# Single-residue changes in a nanobody designed against a bacterial DUF1445 protein

The target was a bacterial DUF1445 domain-containing protein.

Target sequence: MIGCSFSFEAELLAAGIEVRHITEGVNVPMYNTNLPLQGAGALHGNMVVSMRPIPASQVAKAVEVTAAIPRVHGAPIHVGNPASLGIKDLSHPDYGDPVTIKDGELPVFWPCGVTPQNAIM

Starting nanobody, numbered sequentially rather than by an antibody scheme: QWQLVESGGGLVQAGGSLRLSCTASGFTVSGRSSAWYRQTAGNEREWVAFIGAGDEAYYAKSVKGRFTISRDNAKNTVYLQMNSLKPEDTAVYYCATLFGDEDGYYEYHWGQGTPVTVSS

Folding the sequences together gives this model.
């Protein structure tokens, strides 16, 4: 898997967790963060994350099923307050489309998948 | 160059407690996600606990209520407090932190592991 694709979404769906951008028929919202990339060569800048709103009662399961595949995507980087990642407004993603966040849901953030040529700065 | 070093494992009787430490060098654990995994021989690593960039914590069902993950930014260390230990908790425990490596990939970076044996 190369680039910002999210094969772990099949694992979420198999666990009974709605993937909101799929339900709404839009592109997953993605955000620049304040987390710097640490690497050599031509890749620089900050980490890009994707966001999926998930009911609070399902977040532990979402962490568990994605954590089982750490080489591909792994567990989330953050759950909850977007300010912890330097994200100011979830309704205005830097890439992709905004999605509805319902009462009782938490935003859950995963890193975008990368190769060195596909890192998003 | 970064490194994660786990410590605090050992032999303990069922019902006992241990605190594992995971000390980072070459990067800071503040503002990053970290996790604990465990592994028994012949099996894949099993996720145990997660602490997110904002210190939010989540646990595998098998350990919830018994284990607590925490972070001390001043010591650059992530902890796993393990209480009410059971023989089924016997494993090598690994900490992992997600970040971009020197080649620009987002991936988990692992410590060497610390063995925990819980006798009945």
């Amino acid at each position: 898997m190369i680039g910002c694709s999210f094969s772990f979404e099949a694992e979420l769906l198999a666990a009974g967790i709605e993937v909101r951008h799929i339900t709404e028929g839009v592109n997953v919202p993605m955000y620049n963060t304040n987390l710097p990339l640490q690497g050599a060569g031509a890749l620089h800048g900050n980490m890009v994350v994707s966001m999926r709103p998930i009911p609070a009662s399902q977040v532990a399961k979402a962490v568990e099923v994605t954590a089982a595949i750490p080489r591909v995507h792994g567990a989330p980087i953050h759950v909850g307050n977007p300010a912890s990642l330097g994200i100011k407004d979830l309704s205005h993603p830097d890439y992709g489309d905004p999605v509805t966040i319902k009462d009782g849901e938490l935003p859950v953030f995963w890193p975008c998948g990368v190769t060195p040529q596909n890192a998003i700065m | 160059q970064w490194q994660l070093v786990e410590s605090g494992g050992g032999l303990v009787q069922a019902g006992g407690s241990l605190r594992l430490s995971c000390t980072a060098s070459g990067f800071t654990v503040s503002g990053r996600s970290s996790a604990w995994y465990r592994q028994t021989a012949g099996n894949e690593r099993e996720w145990v606990a997660f602490i997110g960039a904002g210190d939010e914590a989540y646990y595998a069902k098998s350990v919830k209520g018994r284990f607590t993950i925490s972070r001390d930014n001043a010591k650059n260390t992530v902890y796993l407090q393990m209480n009410s230990l059971k023989p089924e908790d016997t494993a090598v425990y690994y900490c992992a932190t997600l970040f971009g490596d020197e080649d620009g990939y987002y991936e988990y970076h692992w410590g060497q592991g610390t063995p925990v044996t819980v006798s009945s």

All structures and effects on binding were computed from models of the complex, not measured.

## Y106L

Tyr106, in CDR3 of the binder, lay against target Leu37, Met47, Pro111 and Cys112 and hydrogen-bonded to the backbone of target Val48. With leucine in its place, the variant came out about level with the starting design in the prediction.

The nanobody adopted a different pose, in which Leu106 touched target Pro76, Ile77 and His78 and made a main-chain hydrogen bond with Pro76. The tie therefore did not show that leucine could fill the tyrosine's site. The starting design remained the parent.

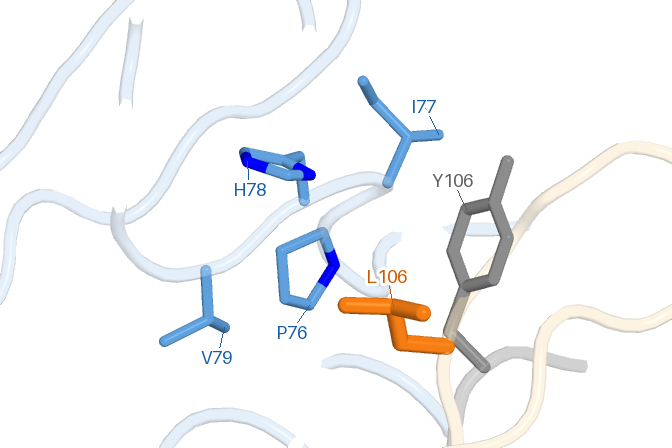
Y106L near target Pro76, Ile77 and His78, with the old binder overlaid on the new pose, the old side chain gray, the new one orange and target residues blue. These views use one predicted model apiece and draw its polar contacts as dashes; the text goes by what most predictions agree on, which may be fewer bonds.

## F50V

Binder Phe50, a CDR2 residue resting on target Val63, Ala75 and Pro76, was changed to valine. The predicted effect was strongly negative.

The variant could not be placed reliably on the target. Valine is hydrophobic but short, and probably could not span the nonpolar patch that the ring had covered.

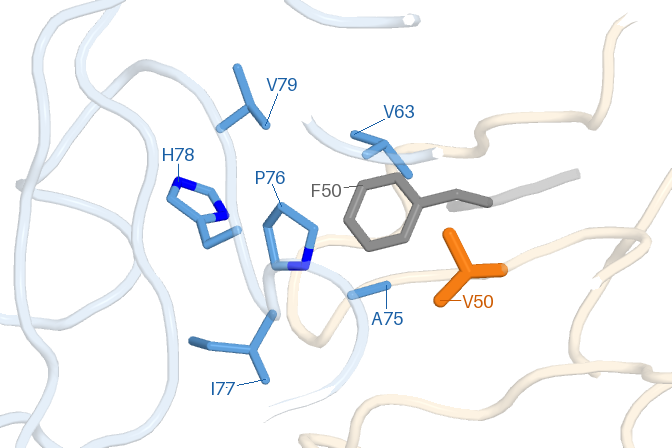
F50V with target Val63 and Ala75 through Val79.

## G54F

Gly54 in CDR2, which hydrogen-bonded through its backbone to target His78, was replaced by phenylalanine. This variant came out ahead in the prediction and became the parent.

The new ring reached target Leu35, His78, Ser84 and Leu85, and the pose shifted. Binder Ser33 gained a hydrogen bond to the backbone of target Pro76, and binder Ala53 moved its packing from target His78 to Ile77. Binder Phe99 and Tyr106 lost contact with target Gln38 and Cys112, respectively. Covering two leucines that glycine could not reach likely outweighed those losses.

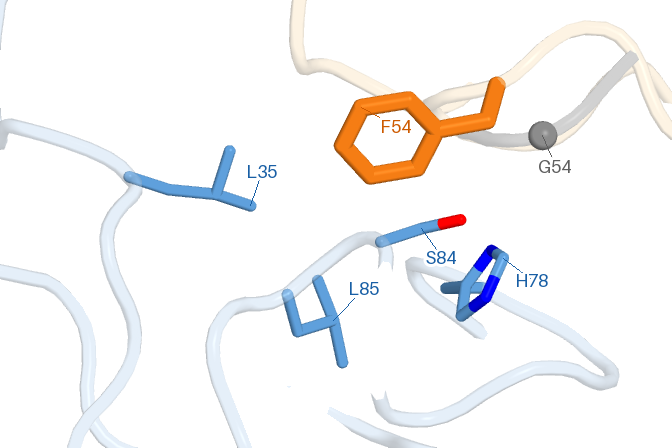
G54F with target Leu35, His78, Ser84 and Leu85.

## E56D

Glu56 in CDR2 lay along target His78 and Val79, hydrogen-bonding to the histidine and to the valine's backbone. Shortening it to aspartate was heavily disfavored by the calculation.

No dependable pose emerged. Since the charge was unchanged, reach was the likely problem: with one methylene fewer, the carboxylate may have been unable to meet both partners.

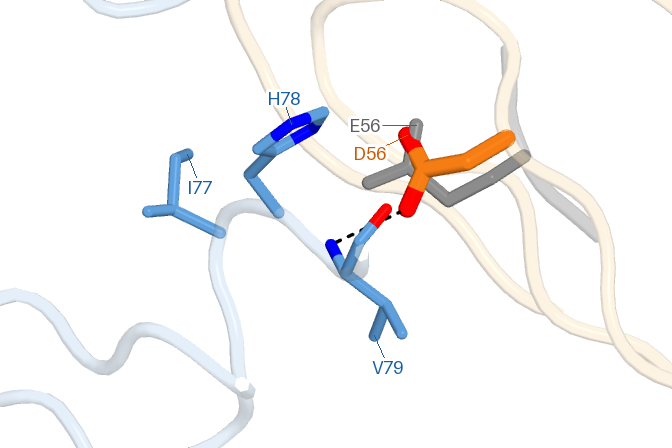
E56D with target Ile77, His78 and Val79.

## Y58R

Arginine was substituted for CDR2 Tyr58, which covered target Val59, Ala60 and Val79. The variant came out behind the parent in the prediction.

Of those partners, Arg58 kept only Val59. A flexible, charged side chain was presumably a poorer cover for these small nonpolar residues than an aromatic ring.

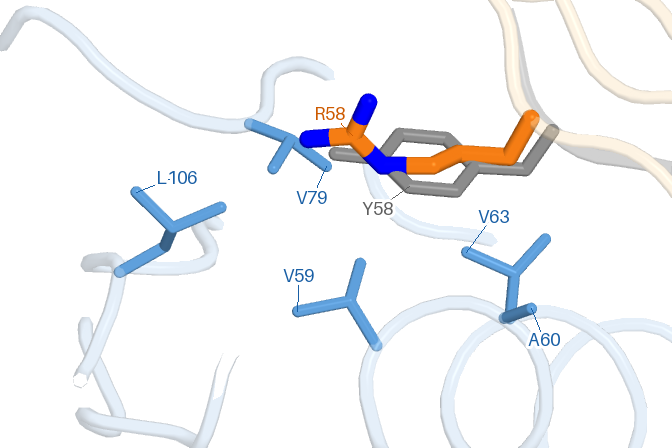
Y58R with target Val59, Ala60, Val63 and Val79.

## Y108F

Tyr108 in CDR3 touched target Ala75 in the parent, and the change to phenylalanine removed only its hydroxyl. The predicted effect was negative.

Phe108 contacted target Ala67 as well as Ala75. Elsewhere, binder Tyr106 gained a main-chain hydrogen bond with target Gly74, while binder Glu56 stopped packing against target Val79. These contacts did not clearly explain the result. Tyr108 had hydrogen-bonded to the Ala75 backbone in the starting design, so a polar role for the hydroxyl was possible.

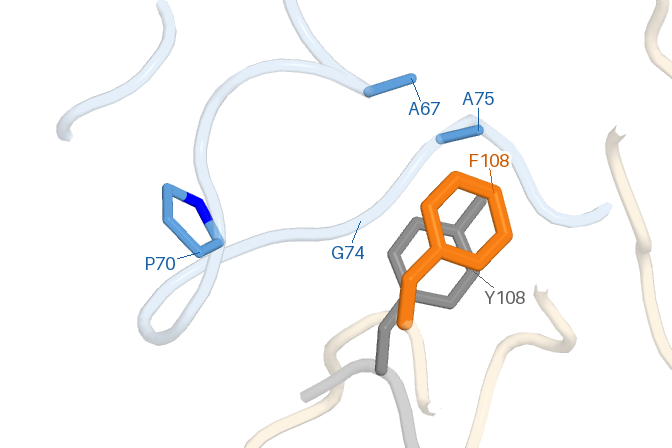
Y108F with target Ala67, Pro70, Gly74 and Ala75.

## Y58M

Binder Tyr58, still lying over target Val59, Ala60 and Val79, was next changed to methionine. The calculation disfavored this variant.

Like arginine, methionine touched only Val59. Because an uncharged side chain lost the same contacts, the breadth of the ring seemed to matter more than hydrophobicity alone.

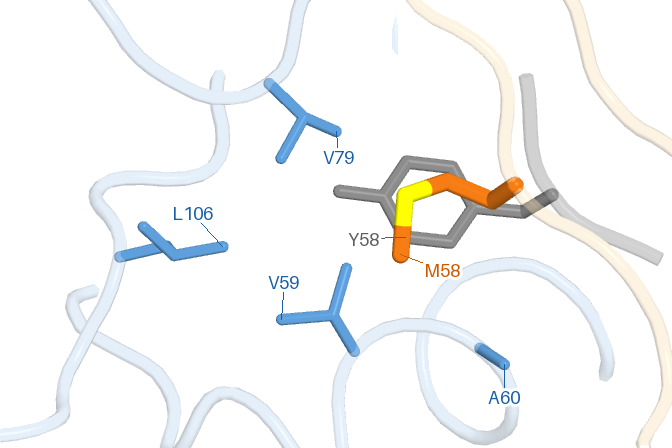
Y58M with target Val59, Ala60, Val79 and Leu106.

## F54Q

Glutamine replaced Phe54, the CDR2 ring set against target Leu35, His78, Ser84 and Leu85. The variant fell far behind in the prediction.

Its position on the target was too uncertain for contacts to be assigned. A polar amide was probably ill suited to a site flanked by two leucines.

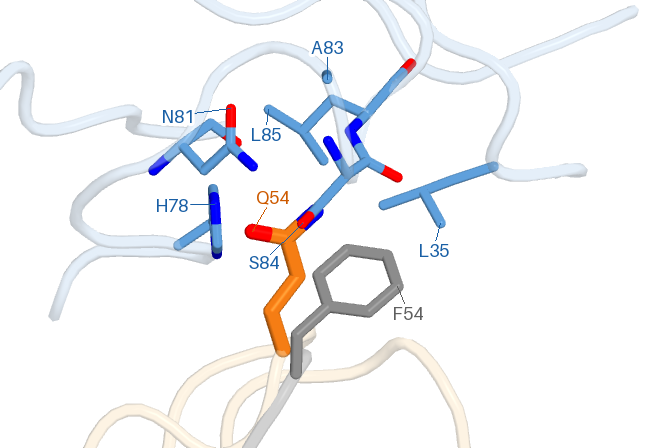
F54Q, with the variant overlaid on the parent's pose, near target Leu35, His78, Ser84 and Leu85.

## F50M

Binder Phe50, which in this parent contacted target Val63 and Pro76, was changed to methionine. The predicted effect was large and negative.

In a shifted pose, Met50 touched target Val63 and Ala75. Binder Tyr37, Tyr58 and Lys61 picked up contacts with target Pro70, Val63 and Glu64, respectively. However, binder Ser33 lost its hydrogen bond to target Pro76, and binder Ala53 and Glu56 lost their packing against target Ile77 and Val79. Taken with F50V, this suggested that the rigid ring held the binder in register along that target segment.

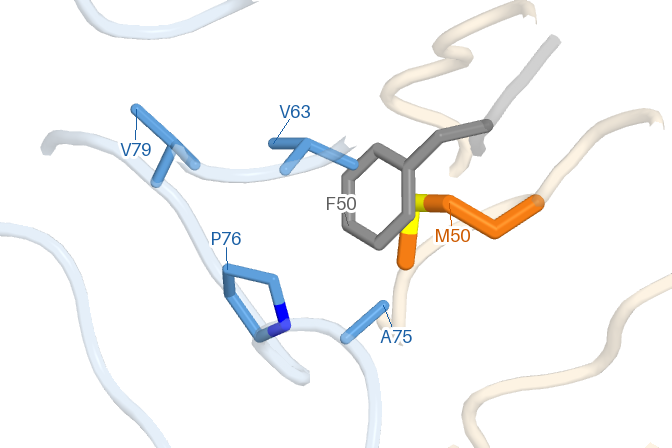
F50M with target Val63, Ala75, Pro76 and Val79.

## S33A

Ser33 in CDR1 sat against target Ile77 and hydrogen-bonded to the backbone of target Pro76. Its replacement by alanine was strongly disfavored by the calculation.

The model gave no trustworthy arrangement of the complex. Alanine lacks only the hydroxyl, which pointed to that group's hydrogen bond as an important anchor.

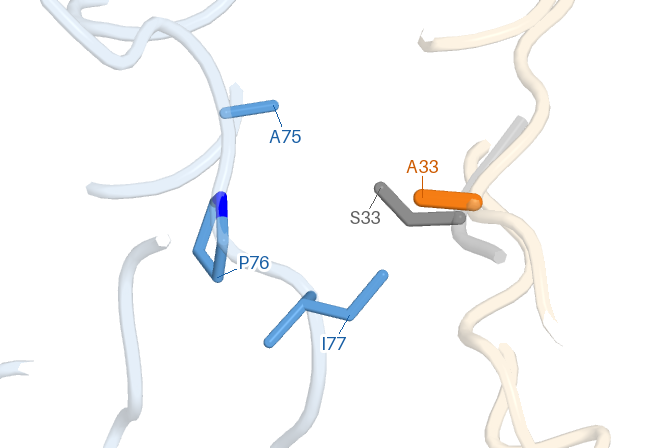
S33A with target Ala75, Pro76 and Ile77.

## Y106W

CDR3 Tyr106, by now in contact with target Met47 and Pro111, was enlarged to tryptophan. The predicted effect was positive, and the change was carried forward alongside G54F.

Trp106 kept both partners, reached target Leu37 and hydrogen-bonded to the backbone of target Cys112. The backbone of binder Ser30 gained a hydrogen bond to target Gln38, while binder Leu98 lost contact with target Ile77. The indole probably filled this hydrophobic site more fully while offering its NH to the target main chain.

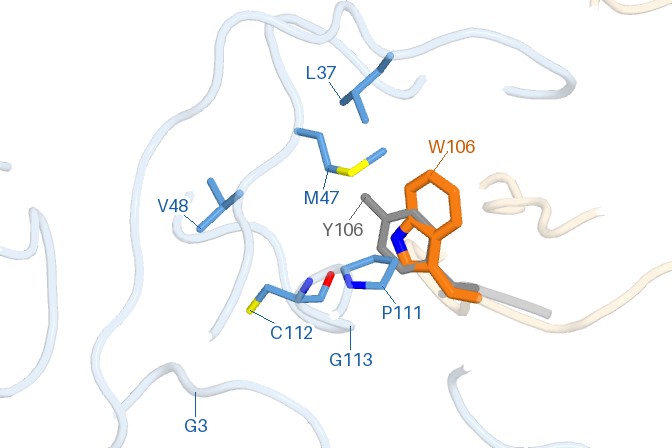
Y106W with target Leu37, Met47, Pro111 and Cys112.

## T28S

Thr28 in CDR1, a hydrogen-bond partner of target Gln38, was changed to serine. The predicted effect was essentially neutral, and threonine was retained.

Ser28 still bonded to Gln38, now through its backbone. The threonine methyl group apparently contributed little.

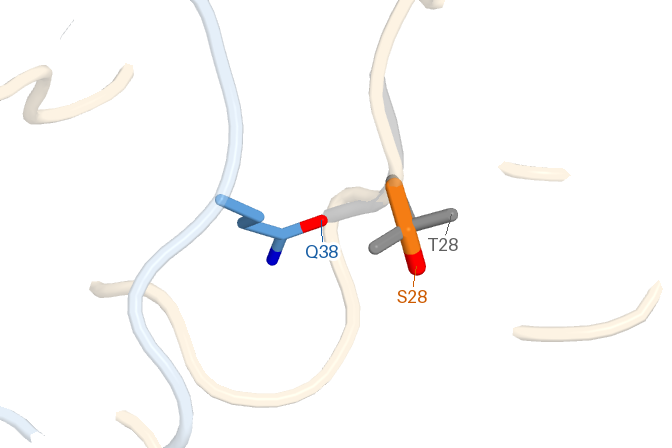
T28S with target Gln38.

## F54N

Binder Phe54, which still met target Leu35, His78, Ser84 and Leu85, was changed to asparagine. In the prediction, the variant came out far behind the parent.

Asn54 retained only His78, and the pose shifted. Binder Ala53 lost its main-chain hydrogen bond with target Ile77, and binder Thr28 and Ser30 lost their bonds to target Gln38. New packing by binder Trp47, Tyr58 and Leu98 did not compensate. As with glutamine, an amide seemed unable to stand in for a large nonpolar surface.

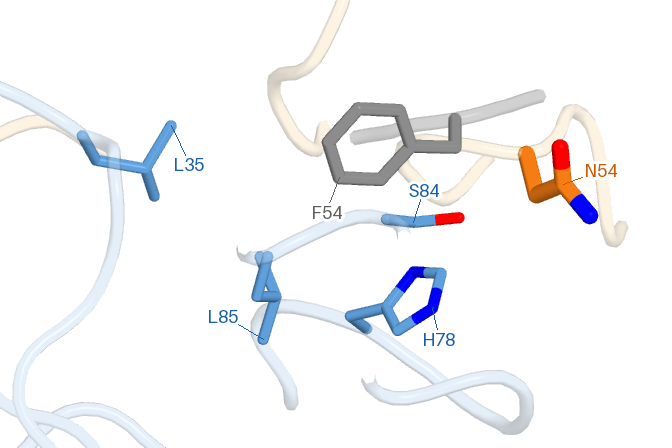
F54N with target Leu35, His78, Ser84 and Leu85.

## G100L

Gly100 in CDR3, which only grazed target Leu43, was replaced by leucine. The calculation favored this variant, which became the parent.

Leu100 settled against target Leu37 and Leu43. Binder Gly104 gained a main-chain hydrogen bond with target Val114, and binder Tyr105 and Tyr108 reached target Arg71 and Ala68, respectively. Binder Ser30 lost its bond to target Gln38, and framework Tyr37 lost both its bond and its packing with target Ala67. The benefit likely came from burying the leucines together, perhaps helped by the new contacts along CDR3.

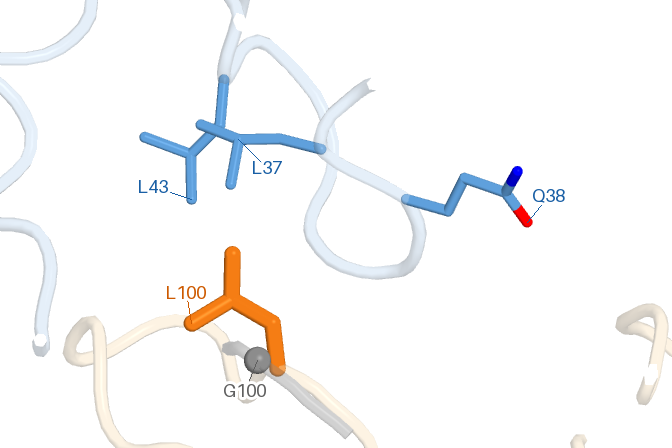
G100L with target Leu37, Gln38 and Leu43.

## G31P

Proline was introduced at CDR1 Gly31, which had only marginal contact with target Leu35 and Ile77. The calculation showed no real preference, so the parent was kept.

Pro31 rested on Leu35, but binder Phe54 lost contact with target Leu85. The gain and the loss may have cancelled.

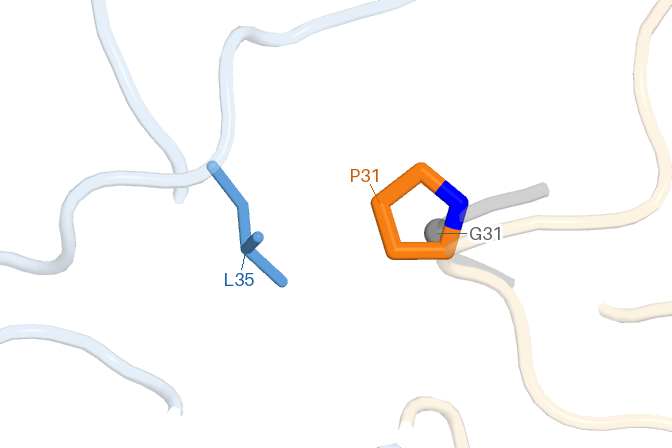
G31P with target Leu35.

## S33V

Binder Ser33, still bonded to the backbone of target Pro76 and touching Ile77, was changed to valine. The predicted effect was sharply negative.

No reliable complex was obtained. Valine, like alanine, cannot supply the hydroxyl's hydrogen bond, and its branched side chain may also have crowded the target backbone.

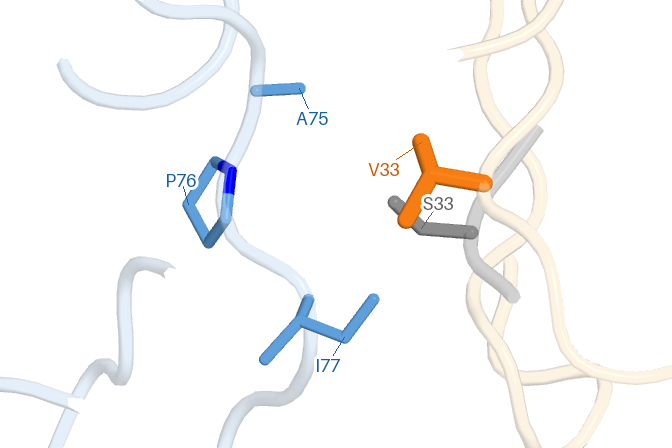
S33V with target Ala75, Pro76 and Ile77.

## R32K

Lysine replaced Arg32, a CDR1 residue hydrogen-bonded to target Gln38. This variant came out behind in the prediction.

Lys32 preserved both the charge and the bond to Gln38, so local contacts did not explain the outcome. Farther away, binder Tyr108 and Trp110 lost contact with target Ala68, which may have contributed, although binder Tyr37 regained its bond to the backbone of target Ala67.

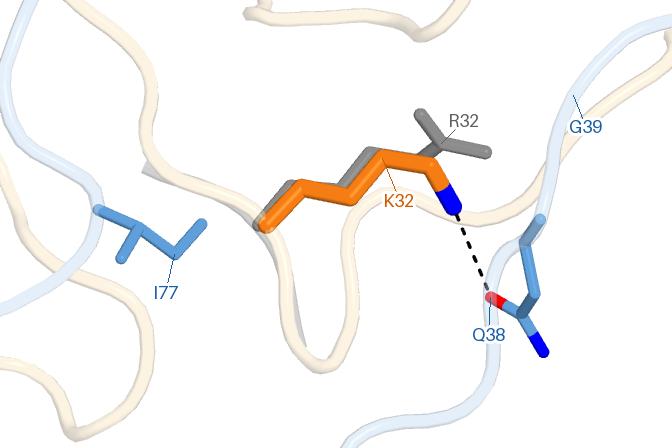
R32K with target Gln38, Gly39 and Ile77.

## W106L

Binder Trp106 lay against target Leu37, Met47 and Pro111. It also hydrogen-bonded to the backbone of target Cys112 and, through its own backbone, to target His73. Changing it to leucine was strongly disfavored by the calculation.

The variant had no well-defined pose, probably because leucine lacks the indole's area and its hydrogen-bond donor. Leucine had been neutral at this position in the starting design, but that comparison was against tyrosine and involved a different pose, which may not have suited the later parent.

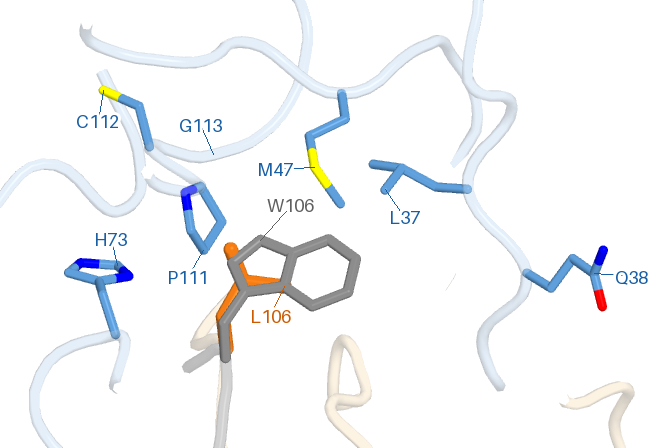
W106L with target Leu37, Met47, His73, Pro111 and Cys112.

## The design with G54F, G100L and Y106W

The best design combined G54F, G100L and Y106W. It came out far ahead of the starting nanobody in the prediction, and its interface was modelled with confidence.

Final sequence: QWQLVESGGGLVQAGGSLRLSCTASGFTVSGRSSAWYRQTAGNEREWVAFIGAFDEAYYAKSVKGRFTISRDNAKNTVYLQMNSLKPEDTAVYYCATLFLDEDGYWEYHWGQGTPVTVSS

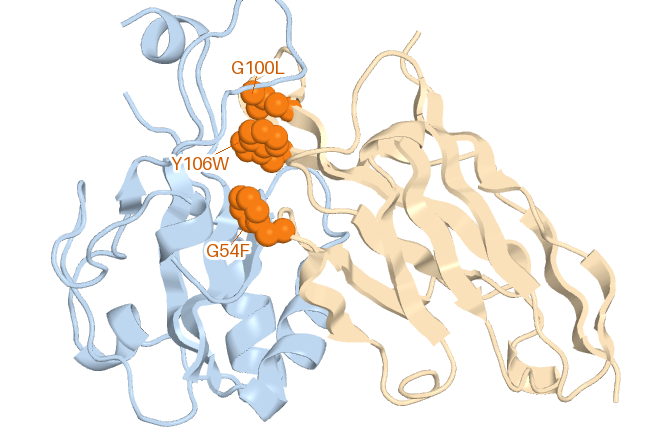
The whole final complex, with the target pale blue, the binder pale orange and the side chains changed by G54F, G100L and Y106W as orange spheres.

## What the predictions favored against this target

The predictions favored large hydrophobic side chains over the target's nonpolar patches. Binder Phe54 covered target His78, Ser84 and Leu85, binder Leu100 met target Leu37 and Leu43, and binder Trp106 lay on target Leu37, Met47 and Pro111. Two of these three gains came from giving a side chain to a glycine near target leucines.

The target segment from Pro76 to Val79 appeared to need precise hydrogen bonding, supplied by the small hydroxyl of binder Ser33, the backbone of Ala53 and the full length of Glu56. Beside it, the calculation preferred aromatic rings at binder positions 50 and 58, facing target Val63 and Val59. It also preferred Tyr108 to phenylalanine and Arg32 to lysine in the binder, for less evident reasons. Binder Asp101, Asp103 and Glu107 formed salt bridges with target Arg71 in the final model, but no variant tested them.

The changes to avoid, according to the predictions, were polar amides at binder position 54, the nonaromatic replacements tried at 50 and 58, leucine in place of Trp106, a shorter acid at 56 and loss of the hydroxyl at 33. T28S and G31P made little difference, whereas even conservative changes at Ser33 and Glu56 carried a large predicted cost.